# Substitutions in a minibinder against phosphinothricin N-acetyltransferase

The target is phosphinothricin N-acetyltransferase from the Terrabacteria group.

Target sequence, possibly one domain of the protein: MLGYVHAEVYESLYSKAGFNILALAVLPQAQGQGIGKCLLQGLEDEAKRRGYKFIRLNSADHRLGAHAFYEKVGYTCDKVQKRFIRIF

Starting minibinder sequence: MKYEVDKEFLRELRRIARRSKRPSYLIVVADEDDEEVNRVLRRIEERSGGRLVIILLSAEDLQ

Co-folded model of the target and the binder:
């Protein structure tokens, strides 16, 4: 097992259905071999098969390596958001 | 060369299957000669009660 991507269906009142990526990981010894791109191509194929129109994710501001990876494989950082939380 | 199943990856996947309360998808890339990985992934999918859909890709098919 070389790597995985975990995604959920993402729906809103104002958009068509797509995938939200929850996690993507590649074994350290398998990195640099296109496994991450392969994982995302597989997810895109599944999205197309289901009629979904996009894949999106959030990546923490400090994860520059992840940002570069997603941009290299064709993803666009279209907005930056603040996260607010309230715990009870 | 045959990649061994990473025990930490399997532990993480089992955790995902146990915690899956909503339908979700897991794409996995593995060596095509690793039938053990395929059997383990099917068991994990089964234990999720169908909430986690696992799609296995072969590294050979992508190179």
């Amino acid at each position: 097992m070389l790597g995985y991507v975990h995604a959920e269906v993402y729906e809103s009142l104002y958009s068509k259905a797509g995938f939200n990526i929850l996690a993507l990981a590649v074994l350290p010894q398998a990195q640099g071999q296109g496994i991450g791109k392969c994982l995302l191509q597989g997810l895109e194929d599944e999205a197309k098969r289901r009629g979904y129109k996009f894949i999106r994710l959030n990546s923490a501001d400090h994860r520059l390596g992840a940002h570069a990876f997603y941009e290299k494989v064709g993803y666009t950082c279209d907005k930056v958001q603040k996260r607010f939380i309230r715990i009870f | 060369m045959k990649y061994e199943v990473d025990k930490e990856f399997l532990r993480e996947l089992r955790r995902i299957a146990r915690r899956s309360k909503r339908p979700s998808y897991l794409i996995v890339v593995a060596d095509e000669d690793d039938e053990e990985v395929n059997r383990v992934l099917r068991r994990i999918e089964e234990r999720s009660g169908g909430r986690l859909v696992i799609i296995l890709l072969s590294a050979e098919d992508l190179q």

All structures and outcomes here are computed predictions, and none has been measured experimentally.

## Design 1: Leu57Lys

Leu57Lys, in the binder's second strand, leaves predicted affinity about level with that of the starting sequence, which serves as the reference. Leucine grazes target Cys38 and Gly42, while lysine brushes only Gly42. This peripheral site apparently accepts another long side chain, even a charged one. The reference is unchanged.

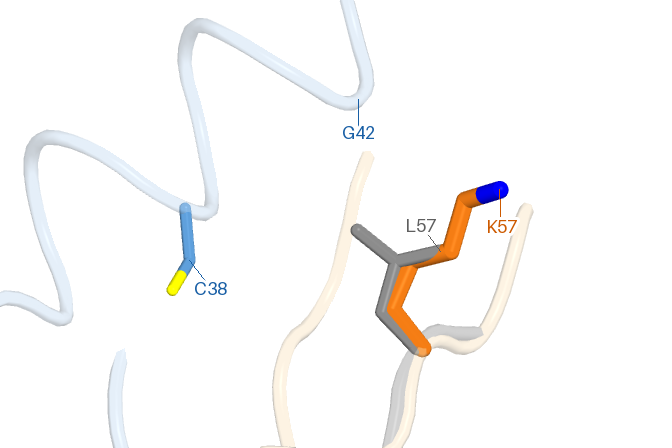
Leu57Lys beside target Cys38 and Gly42, with the old side chain gray, the new one orange and target residues blue. Dashes in these pictures mark polar contacts in a single prediction; the description keeps to bonds found in a majority of the models.

## Design 2: Tyr25Lys

Tyr25Lys, in the binder's first strand, is predicted to weaken binding. Tyrosine pairs its backbone with target Ala7, rests against target Phe19 and Arg50, and hydrogen-bonds to that arginine. The lysine variant cannot be placed reliably on the target. Losing the ring and bringing a positive charge near Arg50 are both plausible causes. Tyr25 stays.

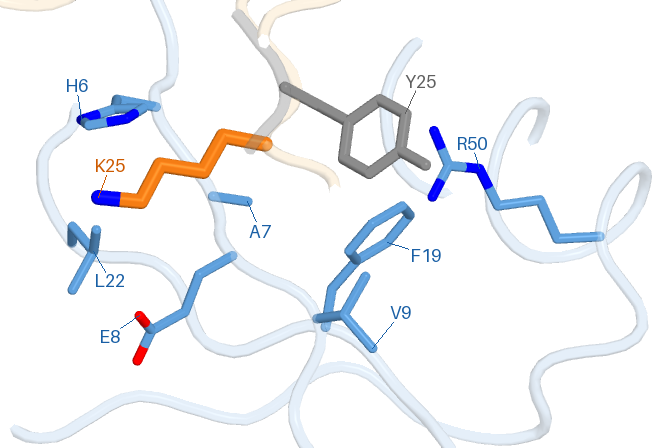
Tyr25Lys with target His6, Ala7, Glu8, Val9, Phe19, Leu22 and Arg50.

## Design 3: Phe9Met and Leu62Ala

With Phe9Met and Leu62Ala together, the modelled interface improves. In the binder's first helix, methionine keeps the phenylalanine's contacts with target Met1, Gly3, Tyr4 and Leu27, though not Leu2. Near the binder's C-terminus, alanine still meets target Cys38, as leucine did. A flexible methionine may settle into its patch more easily than a rigid ring, but the two effects cannot be separated. This design becomes the reference.

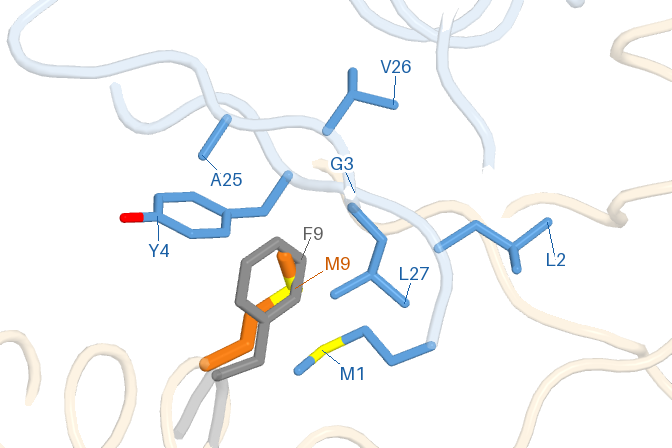
Phe9Met among target Met1, Leu2, Gly3, Tyr4, Ala25, Val26 and Leu27.

## Design 4: Val5Glu

Val5Glu, in the first helix, raises predicted affinity. Valine makes only glancing contact with target Met1, whereas the longer glutamate lies against target Leu27. Binder Asp6 also trades its contact with Leu27 for a hydrogen bond to the target's Met1 backbone, and binder Glu12 and Asp31 reach target Tyr4 and Leu2, respectively. The benefit may come from this wider resettling. Glu5 is carried forward.

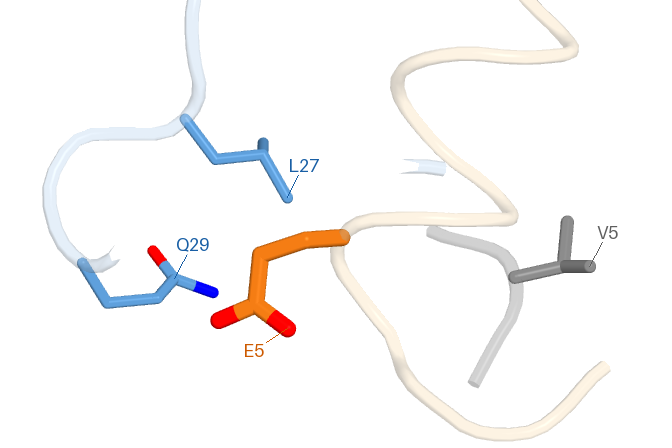
Val5Glu near target Leu27 and Gln29, with the old binder laid onto the new pose.

## Design 5: Leu57Ala

Leu57Ala is expected to hurt. Alanine keeps a faint contact with target Cys38 but no longer reaches Gly42. Among other shifts, binder Ile27 loses target Leu39 and binder Glu12 loses target Tyr4. Since lysine is tolerated here, length may matter more than hydrophobicity, perhaps because a long side chain supports neighboring residues. The reference keeps Leu57.

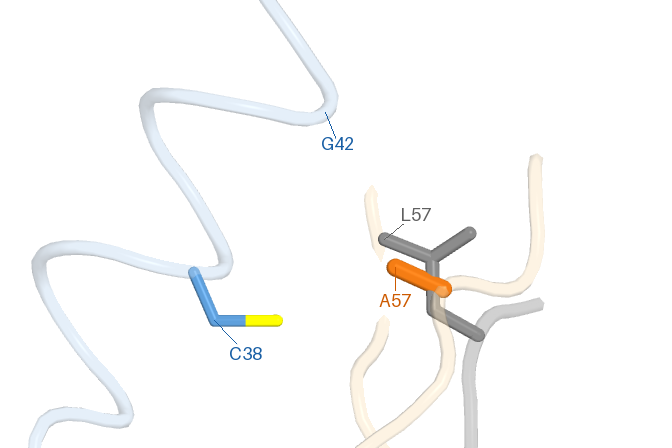
Leu57Ala beside target Cys38 and Gly42.

## Design 6: Asp6Ile and Leu57Thr

The design combining Asp6Ile and Leu57Thr is predicted to bind much more weakly. In the first helix, isoleucine cannot make the aspartate's side-chain hydrogen bond to the target's Met1 backbone, and it only skims target Met1 and Leu27. Threonine sits against target Cys38 but, like alanine, falls short of Gly42. The lost polar bond and the shorter side chain could each contribute. Neither substitution is kept.

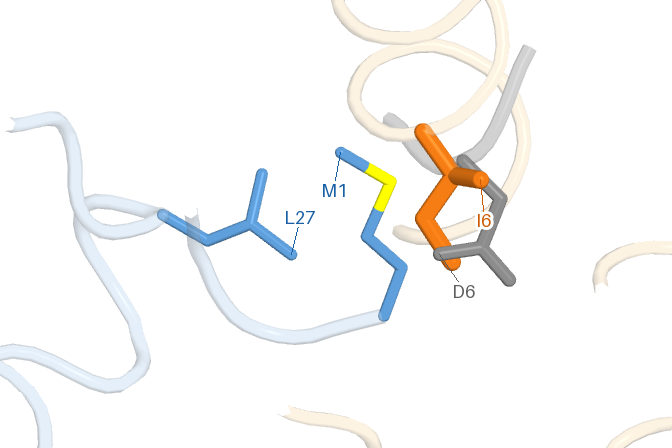
Asp6Ile near target Met1 and Leu27.

## Design 7: Asp31Leu

Asp31Leu, in the loop after the first strand, lowers predicted affinity sharply. Both residues touch target Leu2, and binder Met9 loses its own contact with that leucine. So small a change in contacts does not explain the size of the drop. Aspartate often stabilizes turns and may be shaping this loop, so it could matter mainly to the binder's fold. Asp31 remains.

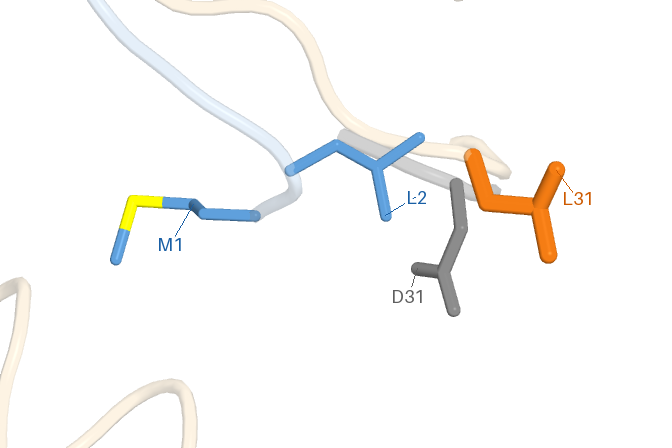
Asp31Leu beside target Met1 and Leu2.

## Design 8: Asp6Ser

Asp6Ser is predicted to strengthen binding. Serine preserves the hydrogen bond to the target's Met1 backbone, and binder Asp34 now bonds to that backbone too. Binder Met9 gains target Ala25 and binder Tyr25 gains target Glu46, while some contacts with target Leu2, Tyr4 and Leu27 fade. A small, neutral hydroxyl may suit the target's N-terminus better than a second carboxylate next to binder Glu5. This design is the new reference.

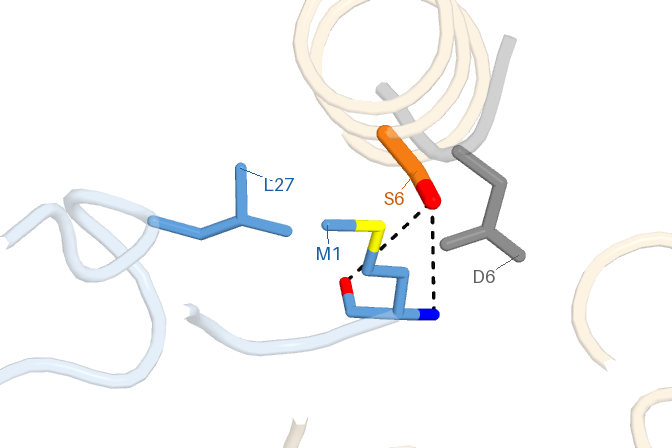
Asp6Ser near target Met1 and Leu27.

## Design 9: Glu12Tyr

The modelled interface deteriorates with Glu12Tyr, in the first helix. In the current reference, glutamate hydrogen-bonds to target Tyr4. The new ring rests against Tyr4 without that bond, and binder Ile16 loses its contact with the same tyrosine. Aromatic contact seems a poor exchange here, possibly because the ring crowds out its neighbor. Glu12 is retained.

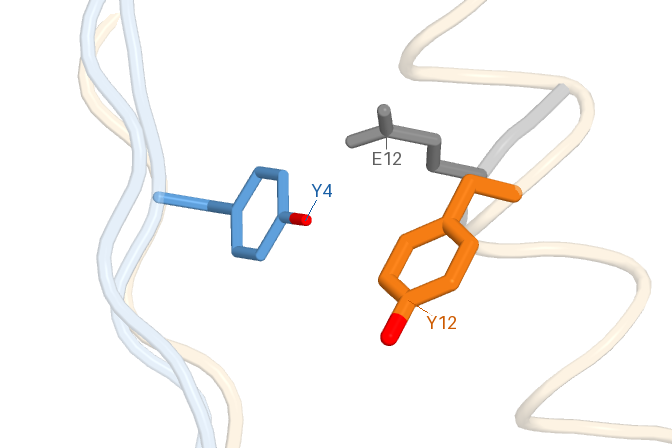
Glu12Tyr next to target Tyr4.

## Design 10: Val28Leu

Val28Leu, in the first strand, makes little difference to predicted binding. Leucine keeps the valine's contact with target Met1 and extends to Tyr4. However, binder Asp34 and Val37 let go of target Met1, and binder Ile27 loses target Leu39. The gains and losses may simply cancel, and the reference keeps Val28.

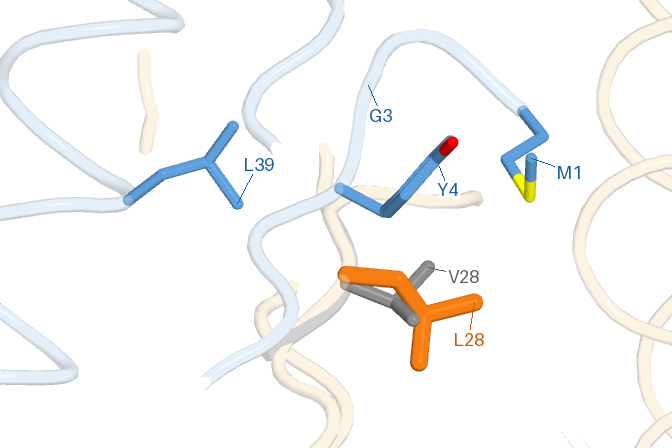
Val28Leu with target Met1, Gly3, Tyr4 and Leu39.

## Design 11: Ile16Val

Predicted affinity is lower with Ile16Val. From the first helix, isoleucine spans target Tyr4 and His6, but valine, one carbon smaller, reaches only His6. The hydrogen bond from binder Glu12 to Tyr4 also disappears. As in design 9, the setback accompanies the loss of both these links, which suggests that they help hold the helix against the target's strand. Ile16 stays.

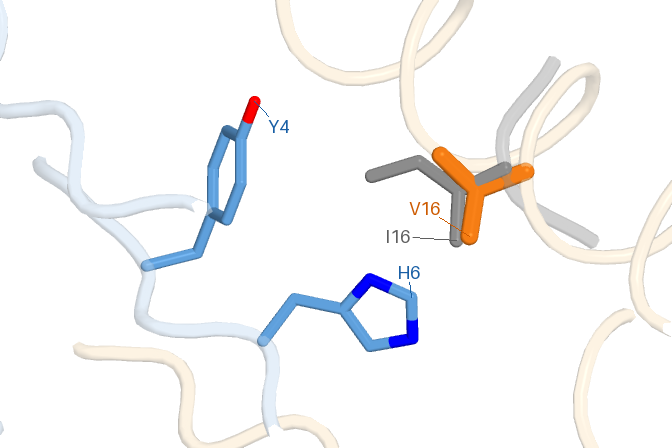
Ile16Val beside target Tyr4 and His6.

## Design 12: Ile27Val, Val53Lys and Ala59Asp

Ile27Val, Val53Lys and Ala59Asp together leave predicted affinity essentially unchanged. In the first strand, Val27 keeps the isoleucine's backbone pairing with target Val5 and its contacts with target Val5, Leu39, Gly42 and Leu43. In the second strand, position 53 exchanges a faint contact with target Arg50 for a salt bridge to Glu46. In the following loop, Asp59 meets target Leu2 more fully than alanine did.

Meanwhile, binder Tyr25 loses Glu46, and binder Glu12 and Asp34 lose their hydrogen bonds to the target, which may offset any gain. None of these substitutions is adopted from this design.

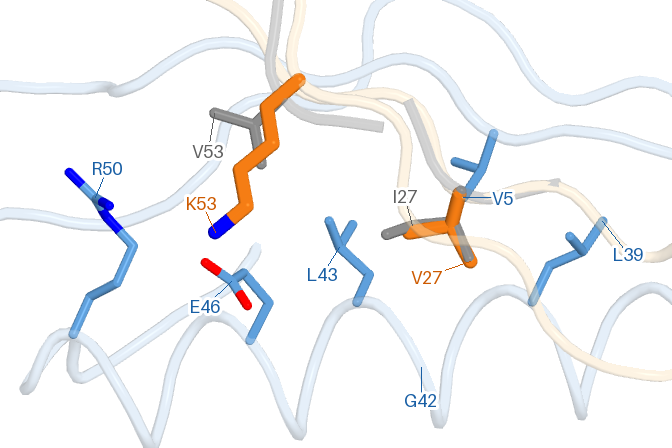
Ile27Val and Val53Lys with target Val5, Leu39, Gly42, Leu43, Glu46 and Arg50.

## Design 13: Leu26Pro and Ile27His

Leu26Pro with Ile27His is expected to hurt badly. In the reference, Leu26 lies against target Tyr4 and His6, while Ile27 pairs with target Val5 and fills the space toward the target's helix. The variant has no dependable bound arrangement. Proline lacks a backbone NH and tends to disrupt strands, and histidine brings a polar ring into a hydrophobic site, so either could be responsible. Both are discarded.

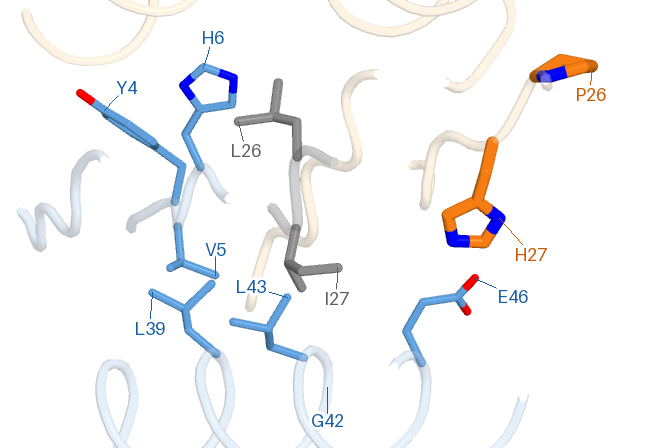
Leu26Pro and Ile27His, laid onto the earlier design's pose, with target Tyr4, Val5, His6, Leu39, Gly42, Leu43 and Glu46.

## Design 14: Glu5Leu

Glu5Leu is predicted to weaken binding greatly. In the current reference, glutamate hydrogen-bonds to target Gln29. Leucine contacts target Leu27 instead, and the hydrogen bonds from binder Ser6 to target Met1 and from binder Glu12 to target Tyr4 also vanish. A polar tip at position 5 may help position the whole helix. Glu5 is kept.

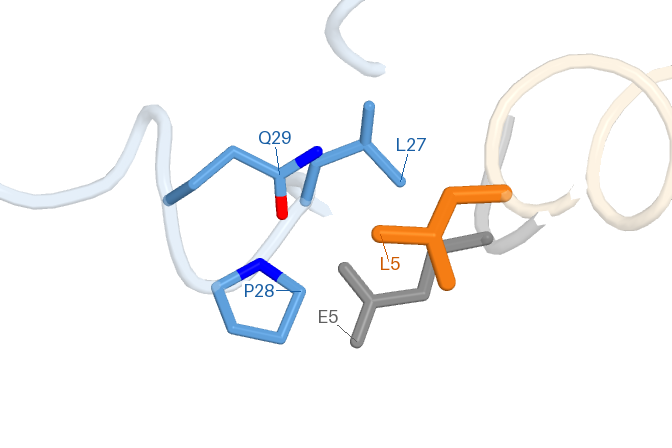
Glu5Leu near target Leu27, Pro28 and Gln29.

## Design 15: Glu5Ile

With Glu5Ile, predicted affinity is far lower. Isoleucine gives up the bond to target Gln29 and just grazes target Met1, much as the original valine did. Binder Tyr3 picks up Gln29, but binder Ser6 and Asp34 both lose their bonds to the target's Met1 backbone. Valine, leucine and isoleucine all trail glutamate, which points to a preference for a long polar side chain. The reference stands.

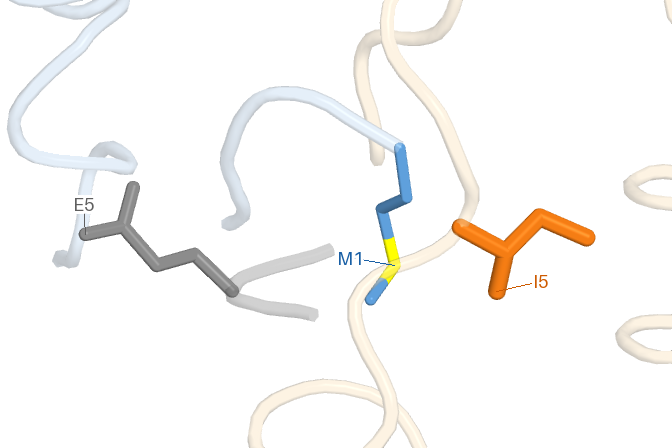
Glu5Ile near target Met1, with the old binder laid onto the new pose.

## Design 16: Ile27Tyr

The modelled interface deteriorates markedly with Ile27Tyr. Backbone pairing with target Val5 survives, as do contacts with target Val5, Gly42 and Leu43, but the ring reaches Glu46 and leaves Leu39. Binder Tyr25 loses Glu46, and binder Glu5 and Glu12 lose their hydrogen bonds to the target. The pocket accommodates isoleucine or valine, so tyrosine is probably too bulky and shifts the binder. It is not carried forward.

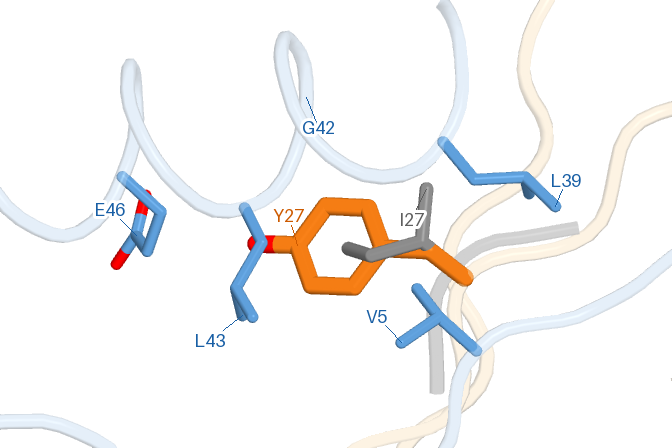
Ile27Tyr among target Val5, Leu39, Gly42, Leu43 and Glu46.

## Design 17: Lys2Ser, Ile27Val and Val37Thr

The design carrying Lys2Ser, Ile27Val and Val37Thr is predicted to bind more tightly. At the start of the first helix, lysine's contact with target Gln29 gives way to serine's lighter touch on Leu27 and Gln29. Val27 preserves the isoleucine's contacts, and nearby binder Val29 gains target Cys38. In the second helix, threonine keeps the valine's contact with target Met1 and adds a hydrogen bond to its backbone.

Adding a hydroxyl with little change of shape could explain the gain, but no substitution is tested alone. All three enter the reference.

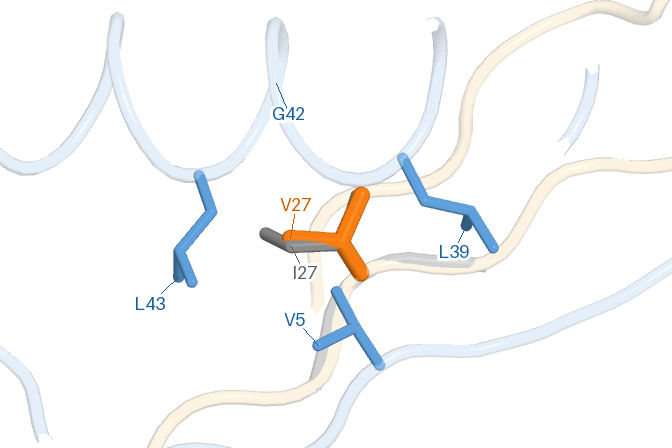
Ile27Val among target Val5, Leu39, Gly42 and Leu43.

## Design 18: Met1Ser

Met1Ser, at the binder's own N-terminus, is expected to help. The methionine touches target Leu2, Leu27, Gln29 and Ala30, whereas serine makes no consistent contact with the target. Farther away, binder Ser24 gains a contact with target Glu8. The contacts offer no clear explanation, though a bulky terminal residue may have constrained how the helix sits. Ser1 is kept.

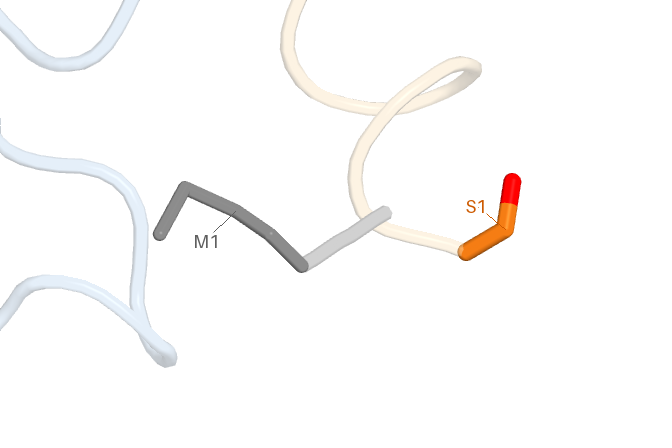
Met1Ser, with the old binder laid onto the new pose and no target residue close enough to be drawn.

## The final design

Design 18 is the best overall, with a confidently modelled interface and much higher predicted affinity than the start. It carries Met1Ser, Lys2Ser, Val5Glu, Asp6Ser, Phe9Met, Ile27Val, Val37Thr and Leu62Ala.

Final sequence: SSYEESKEMLRELRRIARRSKRPSYLVVVADEDDEETNRVLRRIEERSGGRLVIILLSAEDAQ

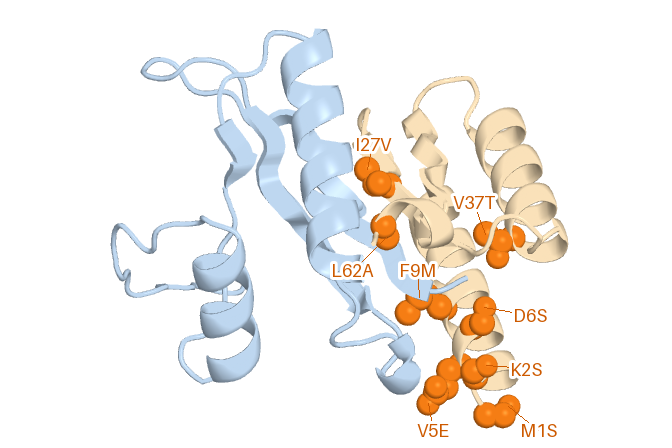
The final complex, with the target pale blue, the binder pale orange and side chains that differ from the start shown as orange spheres.

## What the predictions favor

The predictions favor a binder strand that pairs with the target's N-terminal strand, joining binder Tyr25 to target Ala7, Val27 to Val5, and Val29 to Leu2 and Gly3. Binder position 25 suits tyrosine, facing target Phe19 and Arg50. Position 27 suits a compact aliphatic residue, valine or isoleucine, against target Leu39, Gly42 and Leu43.

Alongside, the binder's first helix covers target Met1, Tyr4 and His6 with hydrophobic Met9, Leu10, Leu13 and Ile16, while glutamate is preferred to tyrosine at position 12. Polar groups are favored around this patch: binder Glu5 bonds to target Gln29, and Ser6, Asp34 and at times Thr37 bond to the target's Met1 backbone. Serine suits the binder's N-terminus, and position 57 does best with a long side chain.

The predictions argue against aliphatic residues at binder position 5, leucine at 31, lysine at 25, a bulky ring at 27 and shorter side chains at 16 or 57. Proline in the pairing strand and loss of the polar group at 6 also look risky, although each is tested only alongside another substitution.